User: How can a nanobody grip a site where greasy side chains lie among backbone groups that need hydrogen-bond partners? The target is an MBL fold metallo-hydrolase from Thermococcus, possibly a single domain of it.

Target: MVKIYTLVDDYSGYESPFLGHHGISFLIEHRGKRILFDTGQSEKPVLYNMSMLGLEPEDIDYIFLSHCHYDHTGGLLGMLKAIKKRVPIVAHPLIFRKHFITKPYLRHVGIPFSKGEIEKFGDLYLVDEPFQIVEGIYLTGEIRKREDFEKATLDLYTVKDGKVVRDELLDDMSLVVNIREELVIISGCSHA

Starting nanobody: QVQLVESGGGVVQTGDSLMLSCTVSGHISSNYVVGWFRQTPRKQREFVAAIFSSTGFTIYGNSVKGRFTVSRDNAKNMVYLRMNSLKPEDTAVYFCAVMPLGRIIRRGTSDFQYWGQGTQVTVSS

Here is the predicted structure of the unmutated complex.
């Protein structure tokens, strides 16, 4: 009914044919549709592990990006090229913002591609409200409230109206599967 | 340690409304989900509704969708379950529960870690 494949996580083992790599990627299969949840830091381990599972990139129907961090979005362009067709890419409207750390020096840690680069190969659907991608599979919408502890420990920044401001990570969204009696939550980032 | 206390249960008539409350105390250092579940003596615990702490996203079991509403009081760490159009089939012990999200890849209904003691709701014909 619903199948969820782990393609990349921090615990992908060297004890199996799967390559371990930094980042997160899952494939969700339901009612003949396949959703790629995040793309890892690069597409190569994602593609390798799909191949080991007998899964073809051409059969991906949707891409969902949980948030902008490069270890979730870094494989996006390479995955789009491997899919070889235009697919919808569902993400938060802020996914392409400047997103950086300042210590020890300025370093971009957000999505490593421009909107224009991605639009050459896929169709962006930038949504910040709850949305049902396929029957029984929802995205949660944007962050409305963060705990004060979370705000104080994130040392992540963006630019707003020419000013460097603390990044609230509003783009951090999850997928929720509610099919019959099963509730499954898939989140890309614990820093929510 | 997280502590959960339900209140608001009681005996009501078919068609009535009732509101349950769940007080969530203790420190949770991450985003979390508060869920409502119900159980009768001879059946397994049934998912009723859930609300996400950071997004406000709500989701409902099929048997209660359209009749029940889950909400959260931002100031009080309180979660509510408003139950409208109650039926005898809604008679059960109702529990609130918390699932911390933390760094997770995949979690399911079995990952609710903290549970209240429950409150009885009885709906008379």
């Amino acid at each position: 009914m619903v199948k969820i494949y782990t393609l990349v996580d921090d615990y992908s083992g060297y004890e199996s044919p799967f390559l371990g790599h930094h980042g997160i990627s899952f494939l969700i299969e339901h009612r003949g549709k396949r959703i790629l949840f995040d793309t890892g830091q690069s597409e190569k381990p994602v593609l390798y592990n799909m191949s080991m599972l007998g899964l073809e990139p051409e059969d991906i129907d949707y891409i969902f990006l949980s948030h902008c961090h490069y270890d979730h979005t870094g494989g996006l362009l390479g995955m789009l090229k491997a899919i070889k067709k235009r697919v919808p890419i569902v993400a938060h409207p802020l996914i392409f913002r400047k997103h950086f750390i300042t210590k020890p020096y300025l370093r971009h840690v957000g999505i490593p591609f421009s909107k224009g680069e991605i639009e050459k190969f896929g169709d962006l659907y930038l949504v910040d409200e709850p949305f049902q991608i396929v029957e029984g599979i929802y995205l949660t919408g944007e962050i409305r409230k963060r705990e004060d502890f979370e705000k104080a420990t994130l040392d992540l920044y963006t630019v707003k109206d020419g000013k460097v401001v603390r990044d609230e990570l509003l783009d951090d969204m999850s997928l929720v599967v509610n099919i019959r009696e099963e509730l499954v939550i898939i989140s890309g980032c614990s820093h929510a | 340690q997280v502590q959960l206390v339900e209140s608001g249960g009681g005996v009501v008539q078919t068609g009535d409304s009732l509101m349950l409350s769940c007080t969530v105390s203790g420190h949770i250092s991450s985003n979390y989900v508060v869920g409502w579940f119900r159980q009768t003596p001879r059946k397994q615990r049934e998912f009723v509704a859930a609300i996400f702490s950071s997004t406000g996203f709500t989701i409902y079991g099929n048997s209660v969708k359209g009749r029940f509403t889950v909400s959260r009081d931002n100031a009080k760490n309180m979660v509510y379950l408003r139950m409208n159009s109650l039926k005898p089939e809604d008679t059960a012990v109702y529990f609130c529960a918390v699932m911390p999200l933390g760094r997770i890849i995949r979690r399911g209904t079995s990952d609710f870690q903290y549970w209240g003691q429950g409150t009885q709701v009885t709906v008379s014909s």

Model: Burying nonpolar surface generally helps, while burying an unpaired polar group carries a cost. Every structure and outcome here reflects a computer model's view of that balance, with nothing measured in a lab. Numbering runs sequentially along each chain, not by an antibody scheme. Each trial is compared with the parent sequence, the best design so far.

User: In CDR3, I104 grazes target S187 and R106 lies against target I4. What does I104→G + R106→I do?

Model: It gives a predicted gain and becomes the parent sequence. I106 meets target F26 and I186, G104 skims target S187 and G188, and binder F112 picks up target L183. Isoleucine plausibly suits this oily patch better than charged arginine, though the edits cannot be separated.

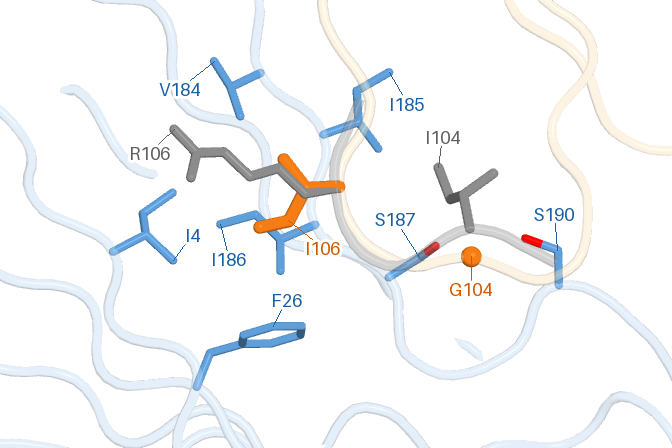
R106→I + I104→G near target I4, F26 and I186, with old side chains gray, new ones orange and target residues blue. Here and below, any dashes link polar atoms that lie close in one sampled model; the text goes by what most predictions agree on, which may be fewer bonds.

User: I105 pairs its backbone with target S187, and T109 hydrogen-bonds to target E182. What about I105→N + T109→S?

Model: The modelled interface deteriorates sharply. The nanobody has no reliable placement, so contacts cannot show which edit matters.

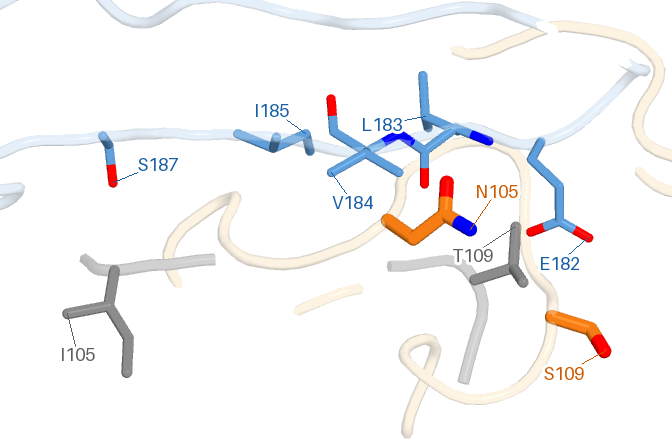
I105→N + T109→S, overlaid on the parent's pose near target E182 and S187.

User: CDR2's F57 sits among target P130, Y138, T140 and V176, while R103 brushes target L19 and G20. And F57→Y + R103→E?

Model: Computed binding goes down. Y57 loses target Y138, as does binder I59, and E103 touches target C189. The added hydroxyl may fit this largely nonpolar pocket poorly, but the charge reversal could also contribute.

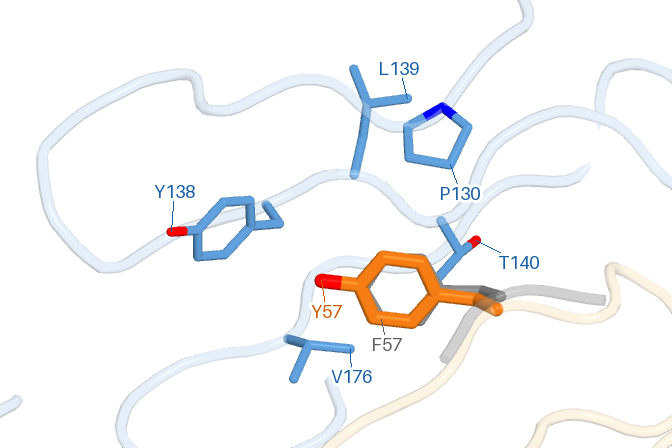
F57→Y beside target P130, Y138, T140 and V176.

User: S54 touches target I143 and makes backbone bonds with target R144 and K145. T109 bonds to target E182. How does S54→D + T109→I fare?

Model: The pair is predicted to be tolerated, with no real change, and the parent sequence stays. D54 keeps target I143 and R144 but drops the K145 bond. I109 exchanges the polar contact for target L183, which binder F112 releases. These trades may roughly cancel.

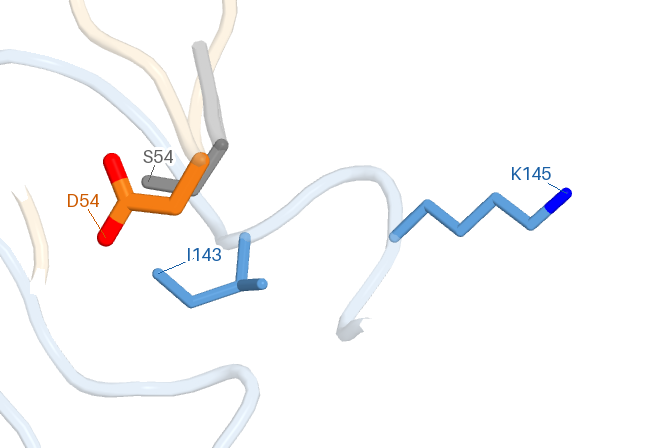
S54→D near target I143 and K145.

User: A50 just reaches target L183, and T55 rests against target T140 and I143. What happens with A50→W + T55→Y?

Model: A large predicted loss follows. W50 contacts target L183 and I185, while Y55 reaches target E129, P130 and R144 and pairs with the E142 backbone. However, the nanobody shifts, and binder S54 loses its bond to target R144. The bulky rings probably push CDR2 out of position.

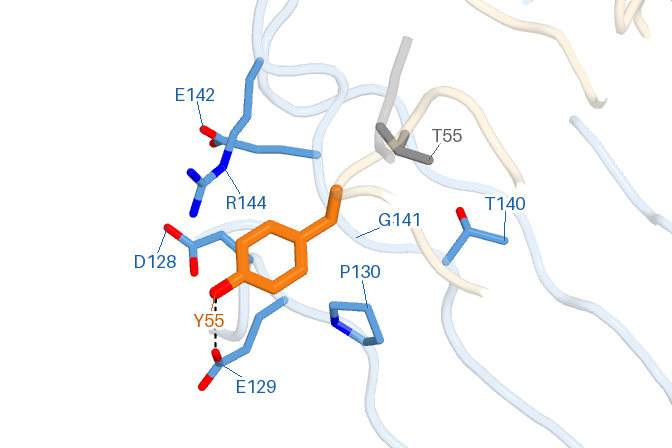
T55→Y near target E129, P130, E142 and R144.

User: S54 bonds to target R144 and K145, F57 fills the pocket by target Y138, and G108 skims target L183. What of S54→Y + F57→K + G108→A?

Model: This is far inferior by the score, and no dependable binding arrangement emerges. Putting lysine's charge in a nonpolar pocket is one possible cause among these edits.

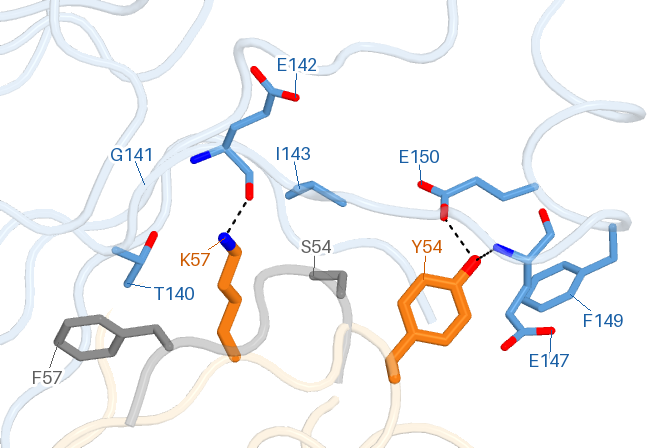
F57→K + S54→Y near target T140, I143 and E150.

User: G104 lightly touches target S187 and G188, and I106 lies against target F26 and I186. How about G104→S + I106→R?

Model: Computed binding drops steeply. R106 loses those nonpolar contacts, and the backbone pairing slips: S104 replaces binder I105 opposite target S187, and R106 replaces binder R107 opposite target I185. Isoleucine may help hold the loop in register along the target strand.

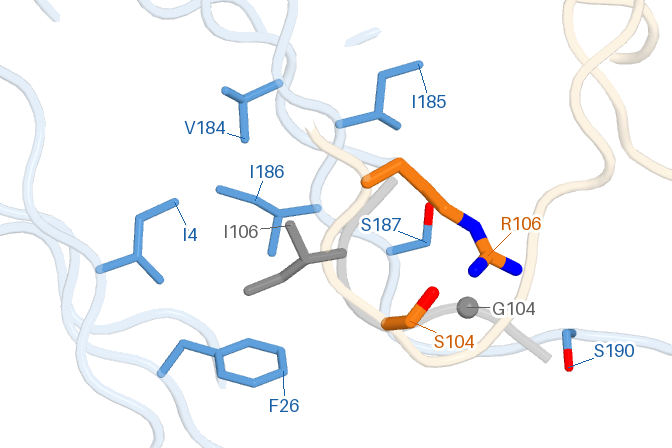
I106→R + G104→S near target F26, I185, I186 and S187.

User: With G104 skimming target S187 and G188, and T109 bonded to target E182, what does G104→S + T109→R give?

Model: The modelled interface improves, making this the parent sequence. S104 only brushes target S190, and R109 only brushes target E181 and L183, so the contacts explain little. Arginine may suit the acidic surroundings. Serine is evidently acceptable at 104, which points to R106 in the previous trial's loss.

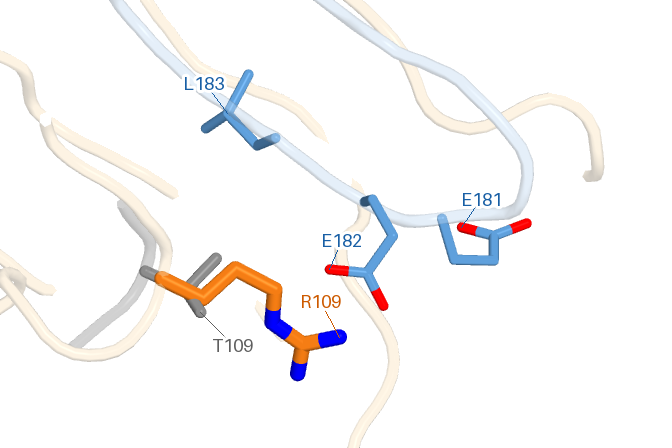
T109→R near target E181, E182 and L183.

User: T55 touches target I143 and hydrogen-bonds to R144, while F57 contacts target P130, Y138, T140 and V176. And T55→S + F57→A?

Model: That is predicted to be very damaging. A57 retains only target T140, S55 bonds to the T140 backbone instead of its former partners, and binder I59 leaves target Y138. Removing the ring probably leaves the pocket underfilled.

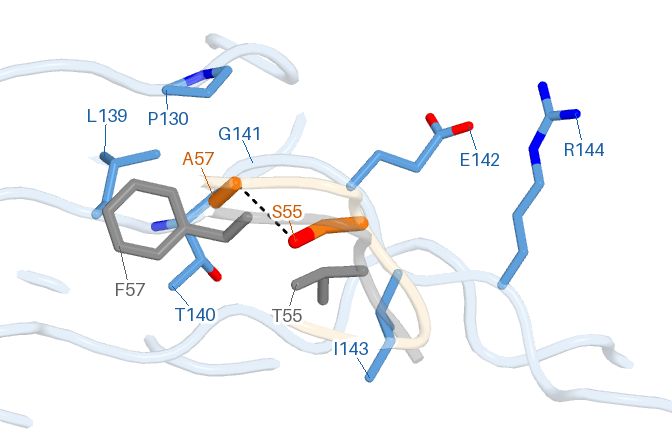
T55→S + F57→A near target P130, T140, I143 and R144.

User: S30 touches target E147 and E150, I59 meets target Y138 and N178, and R107 pairs with the target's I185 backbone. What about S30→N + I59→F + R107→M?

Model: The result is a predicted loss. F59 adds target V176, V177 and L183, and M107 preserves the backbone bond, but N30 has no lasting partner. Losing the CDR1 contact or arginine's charge may outweigh the broader packing, or the ring may be too large.

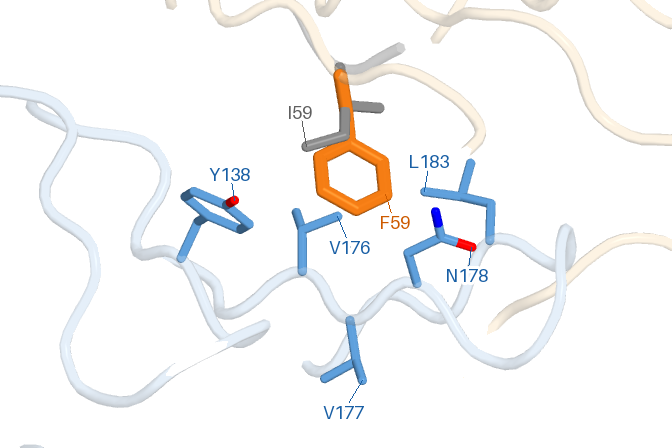
I59→F among target Y138, V176, N178 and L183.

User: S54 pairs with the backbone of target R144 and K145, and T55 contacts target I143 and R144. How does S54→R + T55→Y do?

Model: Computed binding falls a long way, and the model cannot settle on a placement. Both replacements are bulky, and arginine would approach a positively charged stretch, so crowding or repulsion could be responsible.

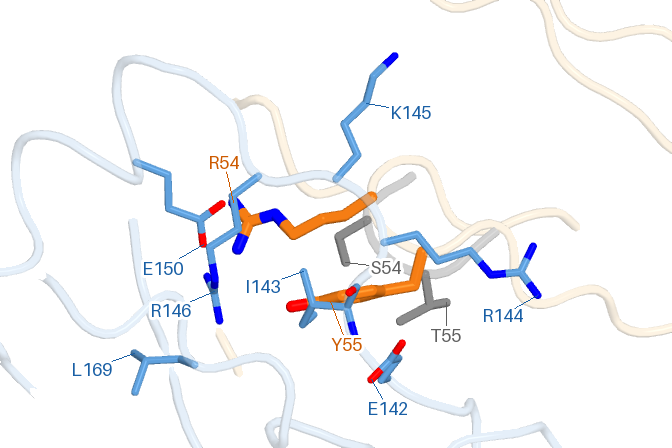
S54→R + T55→Y, overlaid on the parent's pose near target I143, R144 and K145.

User: S54 bonds to target R144 and K145, I105 touches target I24, F26 and S187, and I106 meets target F26. What follows from S54→G + I105→N + I106→R?

Model: The modelled interface deteriorates greatly, and the nanobody docks differently. G54 has no persistent contact, N105 grazes target C189, and R106 grazes target S187. Giving up both isoleucines probably loosens the hold on target F26, although the CDR2 edit may share the blame.

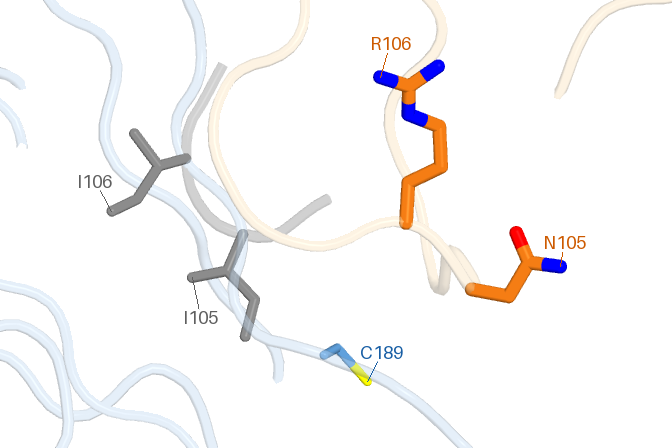
I105→N + I106→R near target C189, with the old binder overlaid on the new pose.

User: I59 lies against target Y138 and N178, and G102's backbone bonds to target S190. What about I59→E + G102→N?

Model: By the score, it is much inferior. E59 hydrogen-bonds to target N178 but loses Y138, while N102 loses the bond and merely skims target S190 and A192. A new polar bond apparently cannot repay those losses.

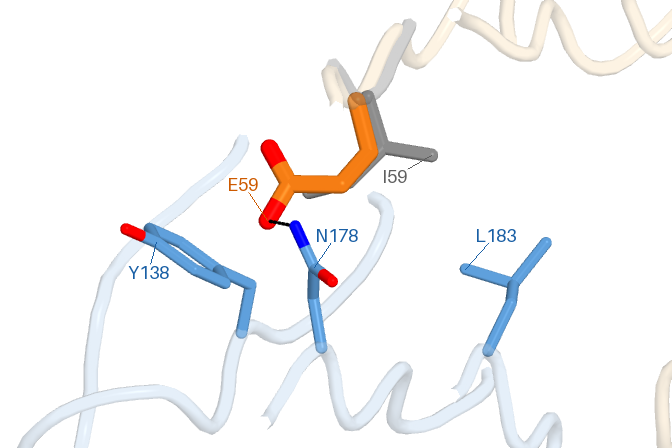
I59→E near target Y138, N178 and L183.

User: S54 and T55 hold the target's I143 to K145 stretch, and F57 occupies the pocket by target Y138. And S54→G + T55→S + F57→K?

Model: There is a heavy predicted loss, with no trustworthy pose. Trimming two side chains while swapping the ring for a charge plausibly undermines CDR2's whole grip.

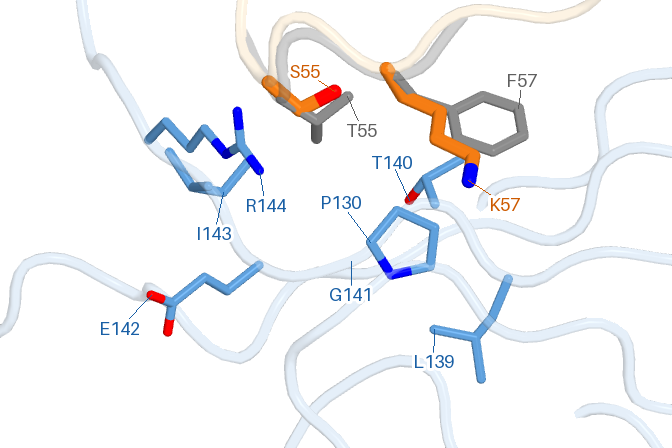
F57→K + T55→S, overlaid on the parent's pose near target P130, T140 and I143.

User: I28 has no regular partner, R103 grazes target S190, and I105 touches target I24 and F26 while pairing with the S187 backbone. What does I28→T + R103→E + I105→N do?

Model: It is predicted to be advantageous and becomes the parent sequence. N105 keeps isoleucine's contacts and adds hydrogen bonds to the backbone of target S187 and G188. Neither T28 nor E103 steadily touches the target. The amide is a plausible source of the gain, though it is not isolated. Its earlier losses came alongside T109→S or S54→G + I106→R, so its value probably depends on the other residues.

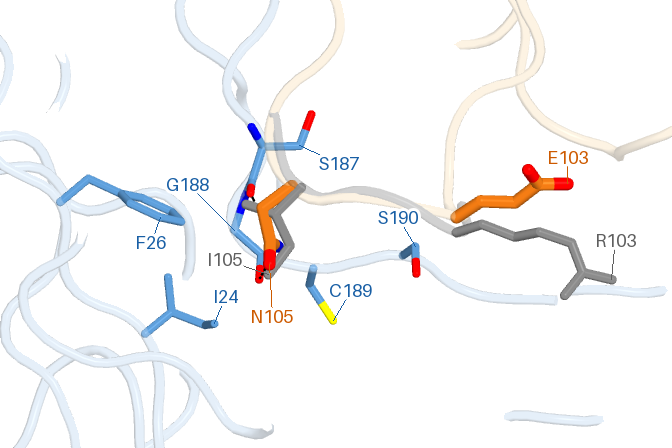
I105→N + R103→E near target I24, F26, S187 and G188.

User: I106 contacts target F26. R109 bonds to the backbone of target E181 and L183 and leans against L183. How about I106→L + R109→W?

Model: Computed binding declines. L106 adds target I4 and I186, but W109 loses the backbone pairing with target L183. Binder F47, I59 and Y60 also release target L183, Y138 and N178, respectively. The indole may disturb this edge of the interface, though leucine could contribute.

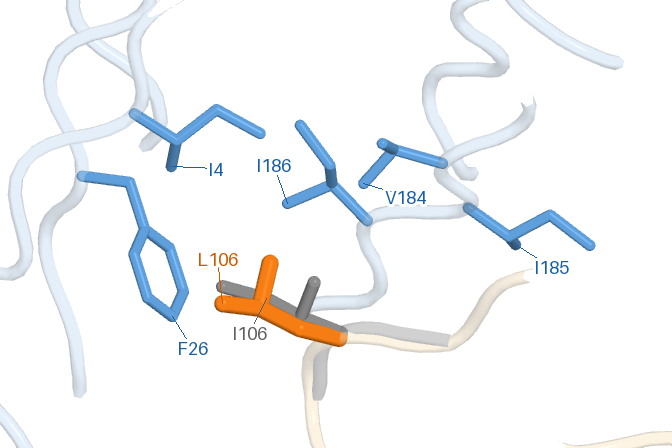
I106→L among target I4, F26 and I186.

User: I106 rests on target F26, and G108 lightly touches target L183 and V184. What about I106→L + G108→R?

Model: The pair is predicted to be severely damaging, leaving no credible placement. Leucine allowed docking in the previous trial, so suspicion falls on arginine, which may not fit where glycine runs close to the target strand.

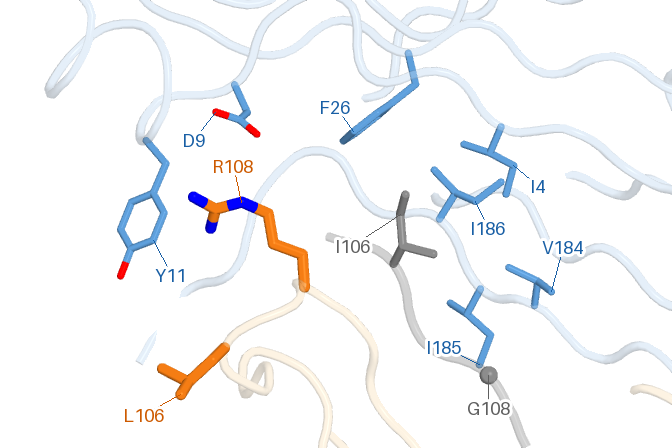
G108→R + I106→L, overlaid on the parent's pose near target F26, V184 and I185.

User: Which design is best overall?

Model: The best carries I28→T + R103→E + I104→S + I105→N + R106→I + T109→R relative to the start. It is far superior by the score, and its interface is predicted with confidence.

Final nanobody: QVQLVESGGGVVQTGDSLMLSCTVSGHTSSNYVVGWFRQTPRKQREFVAAIFSSTGFTIYGNSVKGRFTVSRDNAKNMVYLRMNSLKPEDTAVYFCAVMPLGESNIRGRSDFQYWGQGTQVTVSS

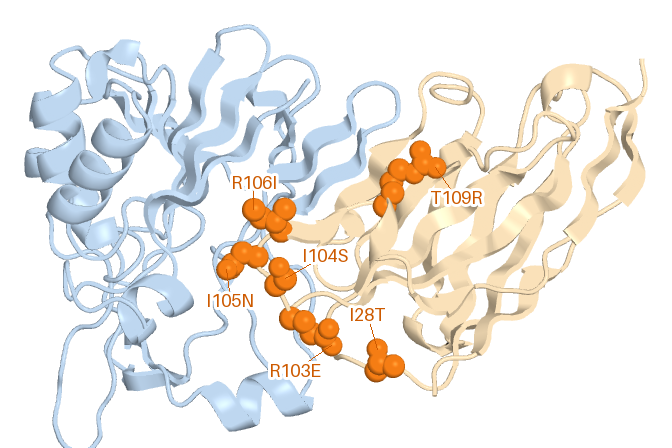
The final complex, with the target pale blue, the binder pale orange and side chains differing from the start as orange spheres.

User: What does this target want from a binder?

Model: The predictions favor a CDR3 whose positions 105, 107 and 109 pair with the backbone of target S187, I185 and L183. They favor isoleucine at 106 against target F26, glycine at 108 and arginine at 109. Asparagine at 105 can add hydrogen bonds in that setting.

In CDR2, they favor compact residues at 54 and 55 beside target I143 to K145, phenylalanine at 57 in the P130, Y138, T140 and V176 pocket, and isoleucine at 59. Binder F52, M99 and L101 cover target I185, while F47 and F112 cover target L183.

They disfavor charge at 57, 59 or 106, an emptied pocket at 57, and bulk at 50, 54, 55 or 108, although these edits all came in combinations. Added contacts tend not to pay in the model when existing backbone bonds are lost.